Target, a DsrE family protein from Desulfovibrio: MQPDTERQPEKLCIIWSSRDPEVARNLVFMYGGNALPKGWWKEVTLVVWGPSQQMLAFDAATRKELSLLQERGVHIIACRACAERYNLTAVLEEMGLEVDYVGAFFTSVLKSPEWSSVTF

Starting minibinder: NHLSEARRNRIAEELLPQILKVAKELLGVSQGEEGEVNVGVFQNPEKNELIIPVQFGEAVFRVVLDLRRQTLLIEDTKTGKSRRVEARAPALNQ

Backbone model:
Amino acid sequence: MQPDTERQPEKLCIIWSSRDPEVARNLVFMYGGNALPKGWWKEVTLVVWGPSQQMLAFDAATRKELSLLQERGVHIIACRACAERYNLTAVLEEMGLEVDYVGAFFTSVLKSPEWSSVTF
Amino acid sequence: NHLSEARRNRIAEELLPQILKVAKELLGVSQGEEGEVNVGVFQNPEKNELIIPVQFGEAVFRVVLDLRRQTLLIEDTKTGKSRRVEARAPALNQ
């Protein structure tokens, strides 16, 4: 339905929700970790939204992978509403993660031609 | 200030019995109470603290080890109940 569009989104928003370690390793960390170094995207934001927060708090390998994403320039935000539900807000903040309400941000992503989004 | 990953893990393992004893007291359950236990451990490079989140059953505890004073703060993240105790772990003195 896009007639003759030349628009290509430059920014990627990855929603990481799954607590499945294979999803984290093979999709979130593999694709997210290559997106900026390979030049596929100009900006990548990873939103940790859902049970994935429990993996971060309790799995050292997951935390290592997340640190590598940050080193590569991925902006990481943990959903504050989920963190409050899981009682993980203070823990996630002490890990150095930005913890914030993400509904308005994600809504702007979904409505913007500058962004693509994918949920894992 | 930066502990190796192996040393951080050893400290957390050695502290876990002390942490669980306090956690069960804060929950008001017997020391024989069983539950799933998950333990994390990390250190912010800019802090002289080790953060040891502990899940026992459905409860999550924020545990902070002050490496200088060798004290533990153990806090139930849902209720805010907490206790501070001296940390007892051989790996702290190596």

All structures and outcomes here were computed, and none has been tested in the lab.

## Round 1: position 38

Due to N38->D, the predicted interaction was essentially undisturbed. Binder N38, on the first strand, rested against target F58, and aspartate did the same. The two side chains have nearly the same shape, so this contact probably depended little on charge. The starting sequence remained the working design.

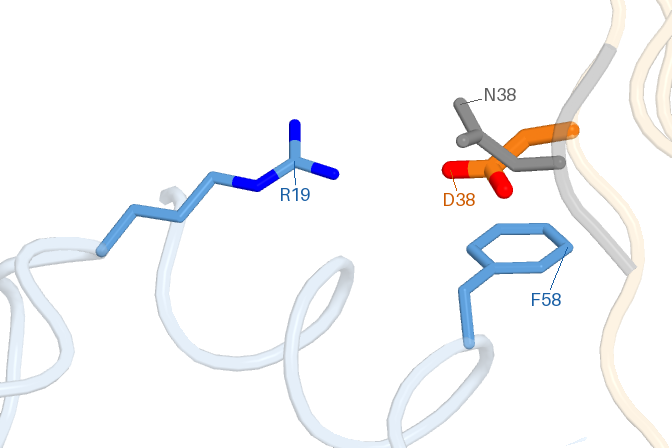
N38->D near target R19 and F58, with the old side chain in gray, the new one in orange and target residues in blue. Here and below, any dashes link polar atoms that lie close in one sampled model; the discussion ignores those that don't recur across predictions.

## Round 2: positions 40 and 88

The outcome of G40->A/R88->Y was no real change in predicted binding. Binder G40, on the first strand, only grazed target A57, F58 and R63, whereas alanine set a methyl group against F58. Binder position 88, in a loop, made no lasting contact as either residue. The pair brought no net benefit and was dropped.

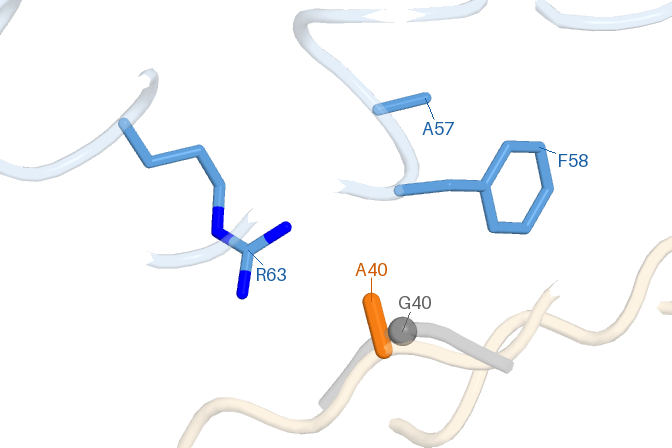
G40->A with target A57, F58 and R63.

## Round 3: position 62

Predicted binding strength for the R62->G variant seemed far lower than for the working design. Binder R62, on the third strand, had formed a salt bridge with target E94, and without it the complex could not be modelled reliably. Glycine removes the positive charge and also favors strands poorly, so either effect may have contributed. R62 stayed.

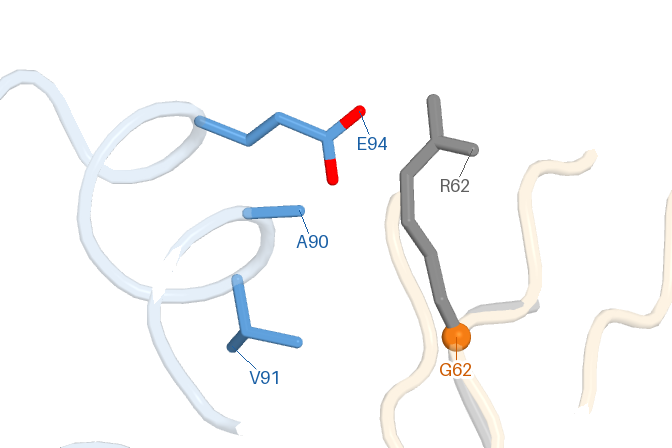
R62->G laid onto the earlier design's pose, with target A90, V91 and E94.

## Round 4: positions 9 and 51

Due to N9->D/I51->T, the modelled interaction was reinforced. Binder I51, on the second strand, had leaned on target E94, and threonine hydrogen-bonded to it instead. Threonine keeps the branched shape that suits a strand while offering the carboxylate a polar partner. That is a plausible explanation, since position 9, in the binder's first helix, had no regular contact before or after, but the substitutions were not tested separately. Both entered the working design.

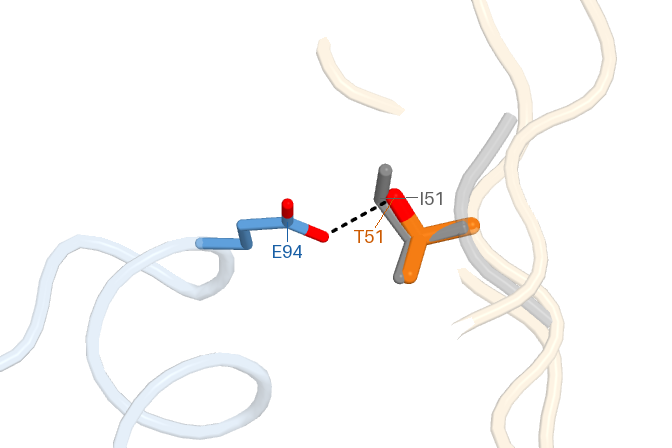
I51->T beside target E94.

## Round 5: position 58

The outcome of E58->G was no real change in expected binding. Binder E58, in a loop, had only brushed target N87, and glycine gave up that touch. Elsewhere, binder E49 came close to the like-charged target E94, and binder R62 stopped leaning on E94. The glutamate side chain at 58 apparently contributed little, but the substitution offered no gain and was not kept.

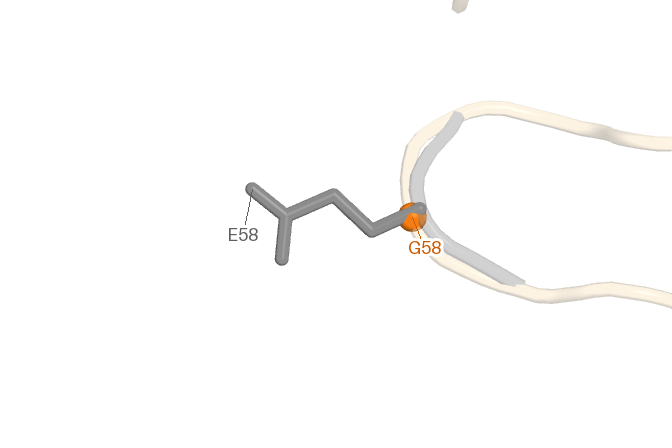
E58->G, with no target residue close enough to be drawn.

## Round 6: positions 60 and 78

Predicted binding strength for the V60->E/K78->P variant seemed much lower than for the working design, and no trustworthy binding arrangement emerged. Binder V60, on the third strand, had sat against target L88, and binder K78, in a loop, had been near target N87. Glutamate puts a charge beside a hydrophobic side chain, while proline restricts the loop's backbone. Either could have done the damage, and both were discarded.

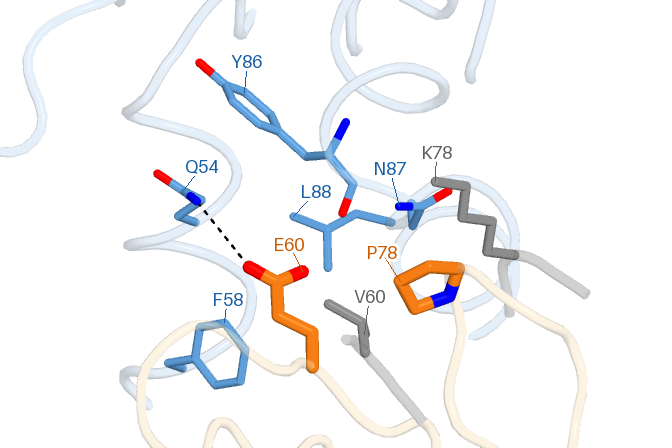
V60->E/K78->P with target Q54, F58, Y86, N87 and L88.

## Round 7: positions 41 and 55

Due to V41->R/Q55->G, the predicted interaction was severely undermined, leaving the binder's placement uncertain. Binder V41, on the first strand, had made a backbone hydrogen bond to target R63, and binder Q55, on the second, had lain against target F58. Arginine might be repelled by R63, while glycine would uncover part of F58 and loosen the strand. The round could not separate these possibilities, and neither substitution was kept.

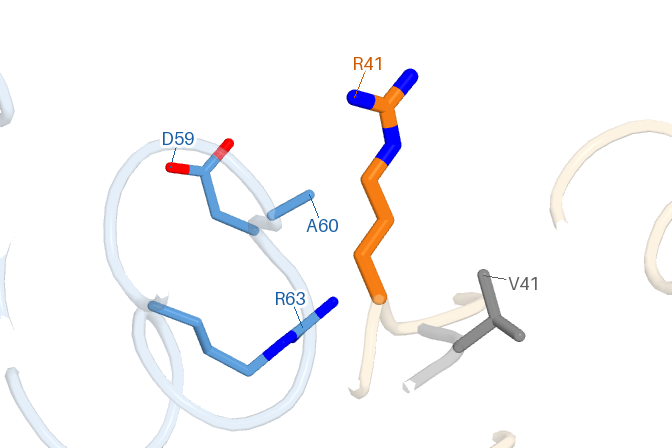
V41->R laid onto the earlier design's pose, with target D59, A60 and R63.

## Round 8: position 40

The outcome of G40->M was a large loss of predicted binding. Where the binder's glycine had skimmed target A57 and F58, methionine pressed against F58 and R63, and the backbone hydrogen bond from binder V41 to R63 disappeared. The long side chain probably needed more room than was available and displaced the strand, so added contact did not mean a better fit. G40 was retained.

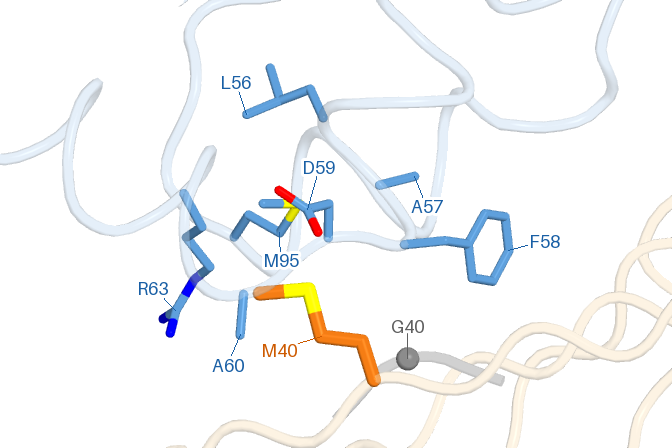
G40->M among target residues including A57, F58, R63 and M95.

## Round 9: position 53

Predicted binding strength for the P53->V variant seemed level with the working design. Binder P53, on the second strand, lay against target F58 and V91. Valine touched the same residues, and binder R62 picked up a contact with V91. One compact hydrophobic side chain apparently served as well as the other, so proline stayed.

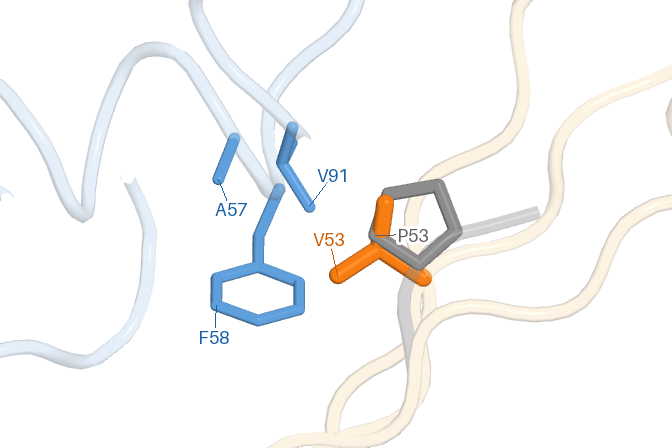
P53->V with target A57, F58 and V91.

## Round 10: positions 42 and 60

Due to F42->M/V60->F, the modelled interaction was badly undermined, and the variant had no dependable position on the target. Binder F42, on the first strand, had spread across target R63, V91, E94 and M95, while binder V60 met target L88. Both replacements are hydrophobic, which points to shape as the problem. Methionine may not fill in for a flat ring, and phenylalanine may be too bulky at 60. Which mattered more is unknown, and the pair was rejected.

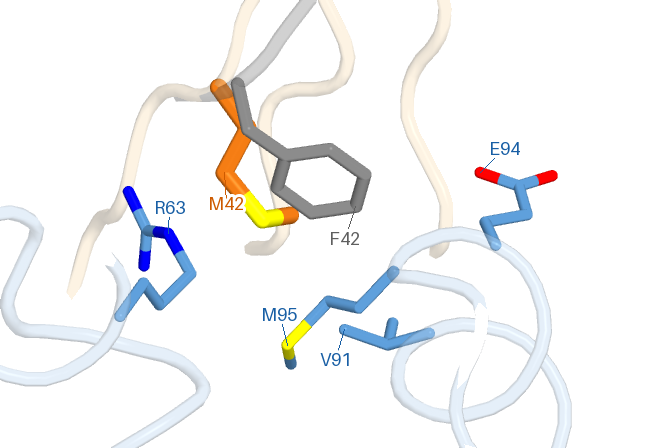
F42->M with target R63, V91, E94 and M95.

## Round 11: position 40

The outcome of G40->A, this time on its own, was a loss of predicted binding. The binder's alanine again met target F58, but the hydrogen bond between binder T51 and target E94 was lost. In round 2, position 51 had still been isoleucine, with no such bond to lose. Accommodating the methyl group may have shifted the binder enough to break it. The working design kept glycine.

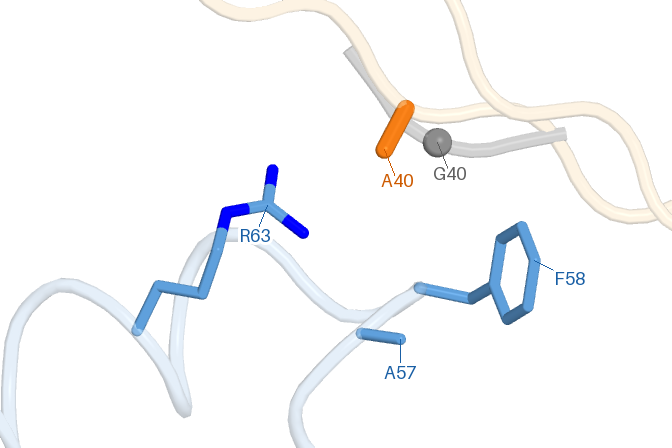
G40->A beside target A57, F58 and R63.

## Round 12: position 53

Predicted binding strength for the P53->F variant seemed far higher than for the working design. Proline had touched target F58 and V91, whereas the binder's new ring lay along target A90, V91 and E94. A broad aromatic face can cover small hydrophobic residues and the nonpolar stem of a glutamate, which probably explains much of the gain.

The rest of the interface adjusted too. Binder Q55 gained a hydrogen bond to target Q54, and binder E58 a backbone hydrogen bond to target N87. Binder T51 now rested on E94 without hydrogen-bonding, binder R62 no longer leaned on E94, and the bond from binder V41 to target R63 was lost. F53 joined the working design.

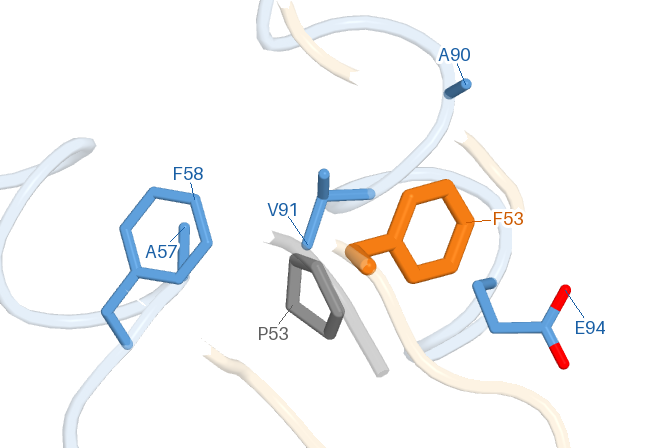
P53->F with target A57, F58, A90, V91 and E94.

## Round 13: position 53

Due to F53->I, the predicted interaction was sharply undermined. Isoleucine left target A90 and E94 and touched F58 and V91, as proline had. Binder F42 lost contact with target R63 and V91, and binder Q55 lost its hydrogen bond to target Q54. The older polar links returned, from binder V41 to R63 and from binder T51 and R62 to E94, but they did not compensate. F53 stayed.

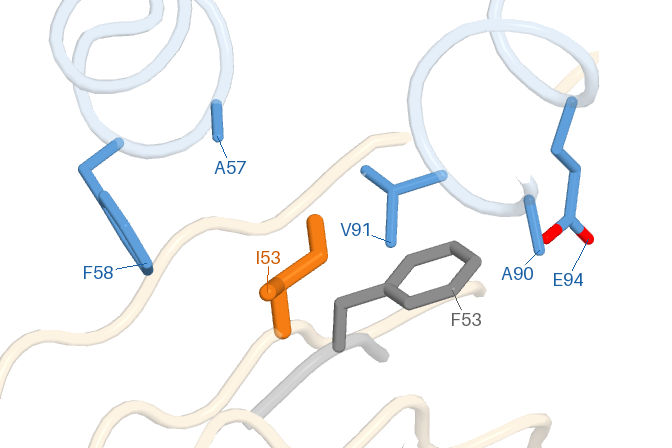
F53->I with target A57, F58, A90, V91 and E94.

## Round 14: position 40

The outcome of G40->A, now with F53 present, was a gain in predicted binding. As before, the binder's glycine had hardly reached target A57 and F58, and alanine settled against F58. This time no other contact was lost. The T51 hydrogen bond broken in round 11 was already absent, so the methyl group may have added its contact without that cost. A substitution's value can depend on the sequence around it, and here A40 was carried forward.

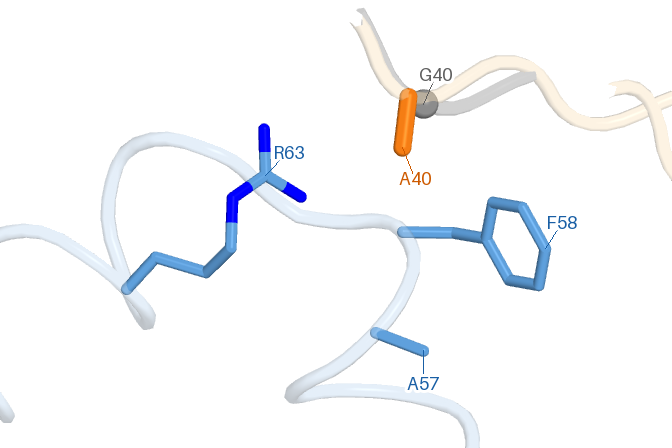
G40->A in the F53 design, with target A57, F58 and R63.

## Round 15: position 53

Predicted binding strength for the F53->L variant seemed much lower than for the working design. Leucine also fell back to target F58 and V91. Binder T51 and R62 regained their polar links to target E94, but binder F42 lost contact with it, and the hydrogen bonds to target Q54 and N87 went too. Proline, valine, isoleucine and leucine had all missed A90 and E94, suggesting that the ring's reach and shape mattered beyond its hydrophobicity. F53 was kept.

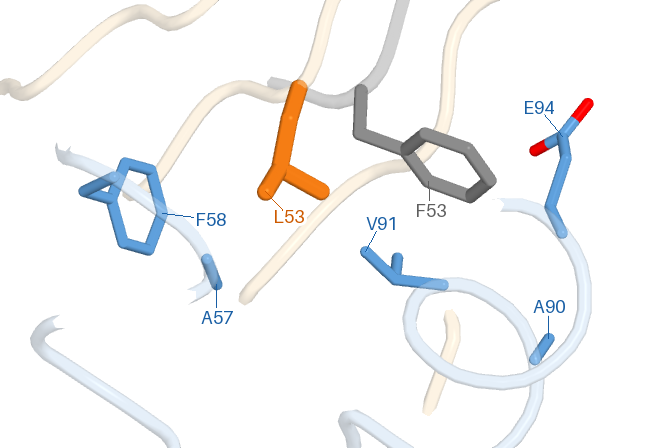
F53->L with target A57, F58, A90, V91 and E94.

## Round 16: position 78

Due to K78->R, the expected interaction was largely undisturbed. Both side chains are long and positively charged, and from this binder loop each made only glancing contact with target N87. With so little at stake, the swap probably had little to improve, and lysine remained.

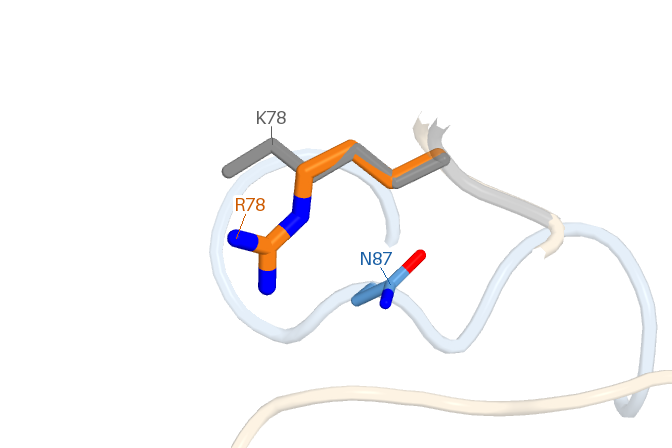
K78->R near target N87.

## Round 17: positions 51 and 84

The outcome of T51->I/R84->E was no real change in predicted binding. Isoleucine at binder position 51 rested on target E94 just as threonine had, and binder R62 recovered its salt bridge to E94. Position 84, on the binder's fifth strand, had no persistent contact either way. Threonine's hydroxyl therefore seemed dispensable with F53 present, although the second substitution blurs that inference. Neither was adopted.

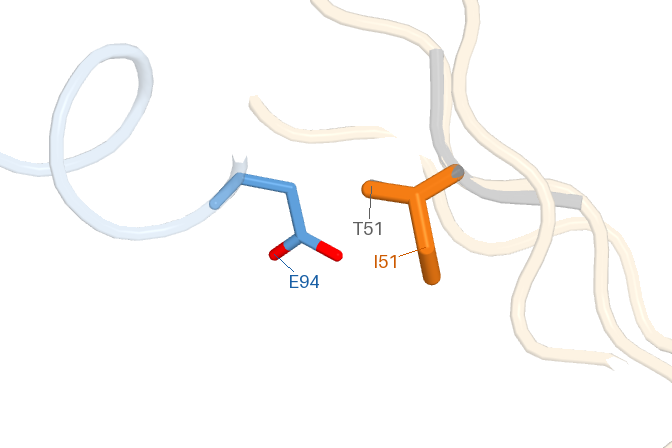
T51->I beside target E94.

## The final design and what the target favors

The best design was the one from round 14, carrying N9->D/G40->A/I51->T/P53->F. Its interface was modelled with confidence, and it was predicted to bind far better than the starting sequence.

Final sequence: NHLSEARRDRIAEELLPQILKVAKELLGVSQGEEGEVNVAVFQNPEKNELTIFVQFGEAVFRVVLDLRRQTLLIEDTKTGKSRRVEARAPALNQ

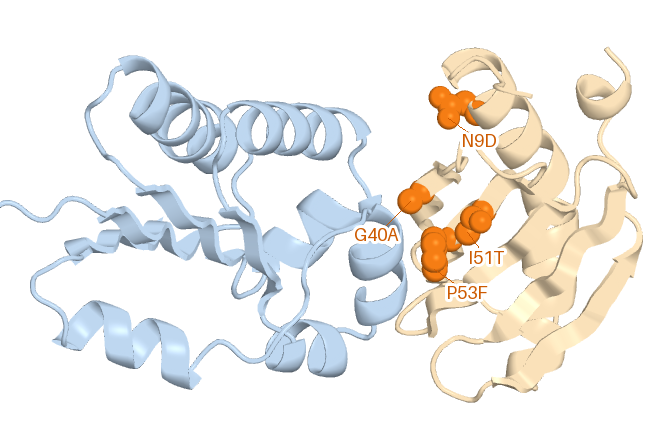
The final complex, with the target in pale blue, the binder in pale orange and side chains that differ from the start as orange spheres.

The predictions favor aromatic cover for the target's helical surface at A90, V91, E94 and M95. Phenylalanine at binder position 53 had the clearest support, since isoleucine and leucine fell well short. Binder F42 covered the adjoining patch out to target R63 and looks worth keeping, though it was changed only as part of a pair.

Around target F58, the predictions favor close fit: asparagine or aspartate at binder position 38, alanine at 40 once F53 is present, and glutamine at 55, which also hydrogen-bonded to target Q54. Binder position 51 appeared to accept threonine or isoleucine against target E94. At the edges, binder E5 formed a salt bridge with target K64 and binder T77 touched target A90, both untested, while binder V60 and the backbone of binder E58 met target N87.

The predictions argue against a long side chain like methionine at binder position 40, aliphatic replacements for F53, and glycine at 62, although the R62 salt bridge was absent from the final interface. They also suggest caution at binder V41, Q55 and V60, and with proline at 78, where the evidence came from paired substitutions. Overall, they favor well-fitted aromatic contact even at the expense of polar bonds to target E94.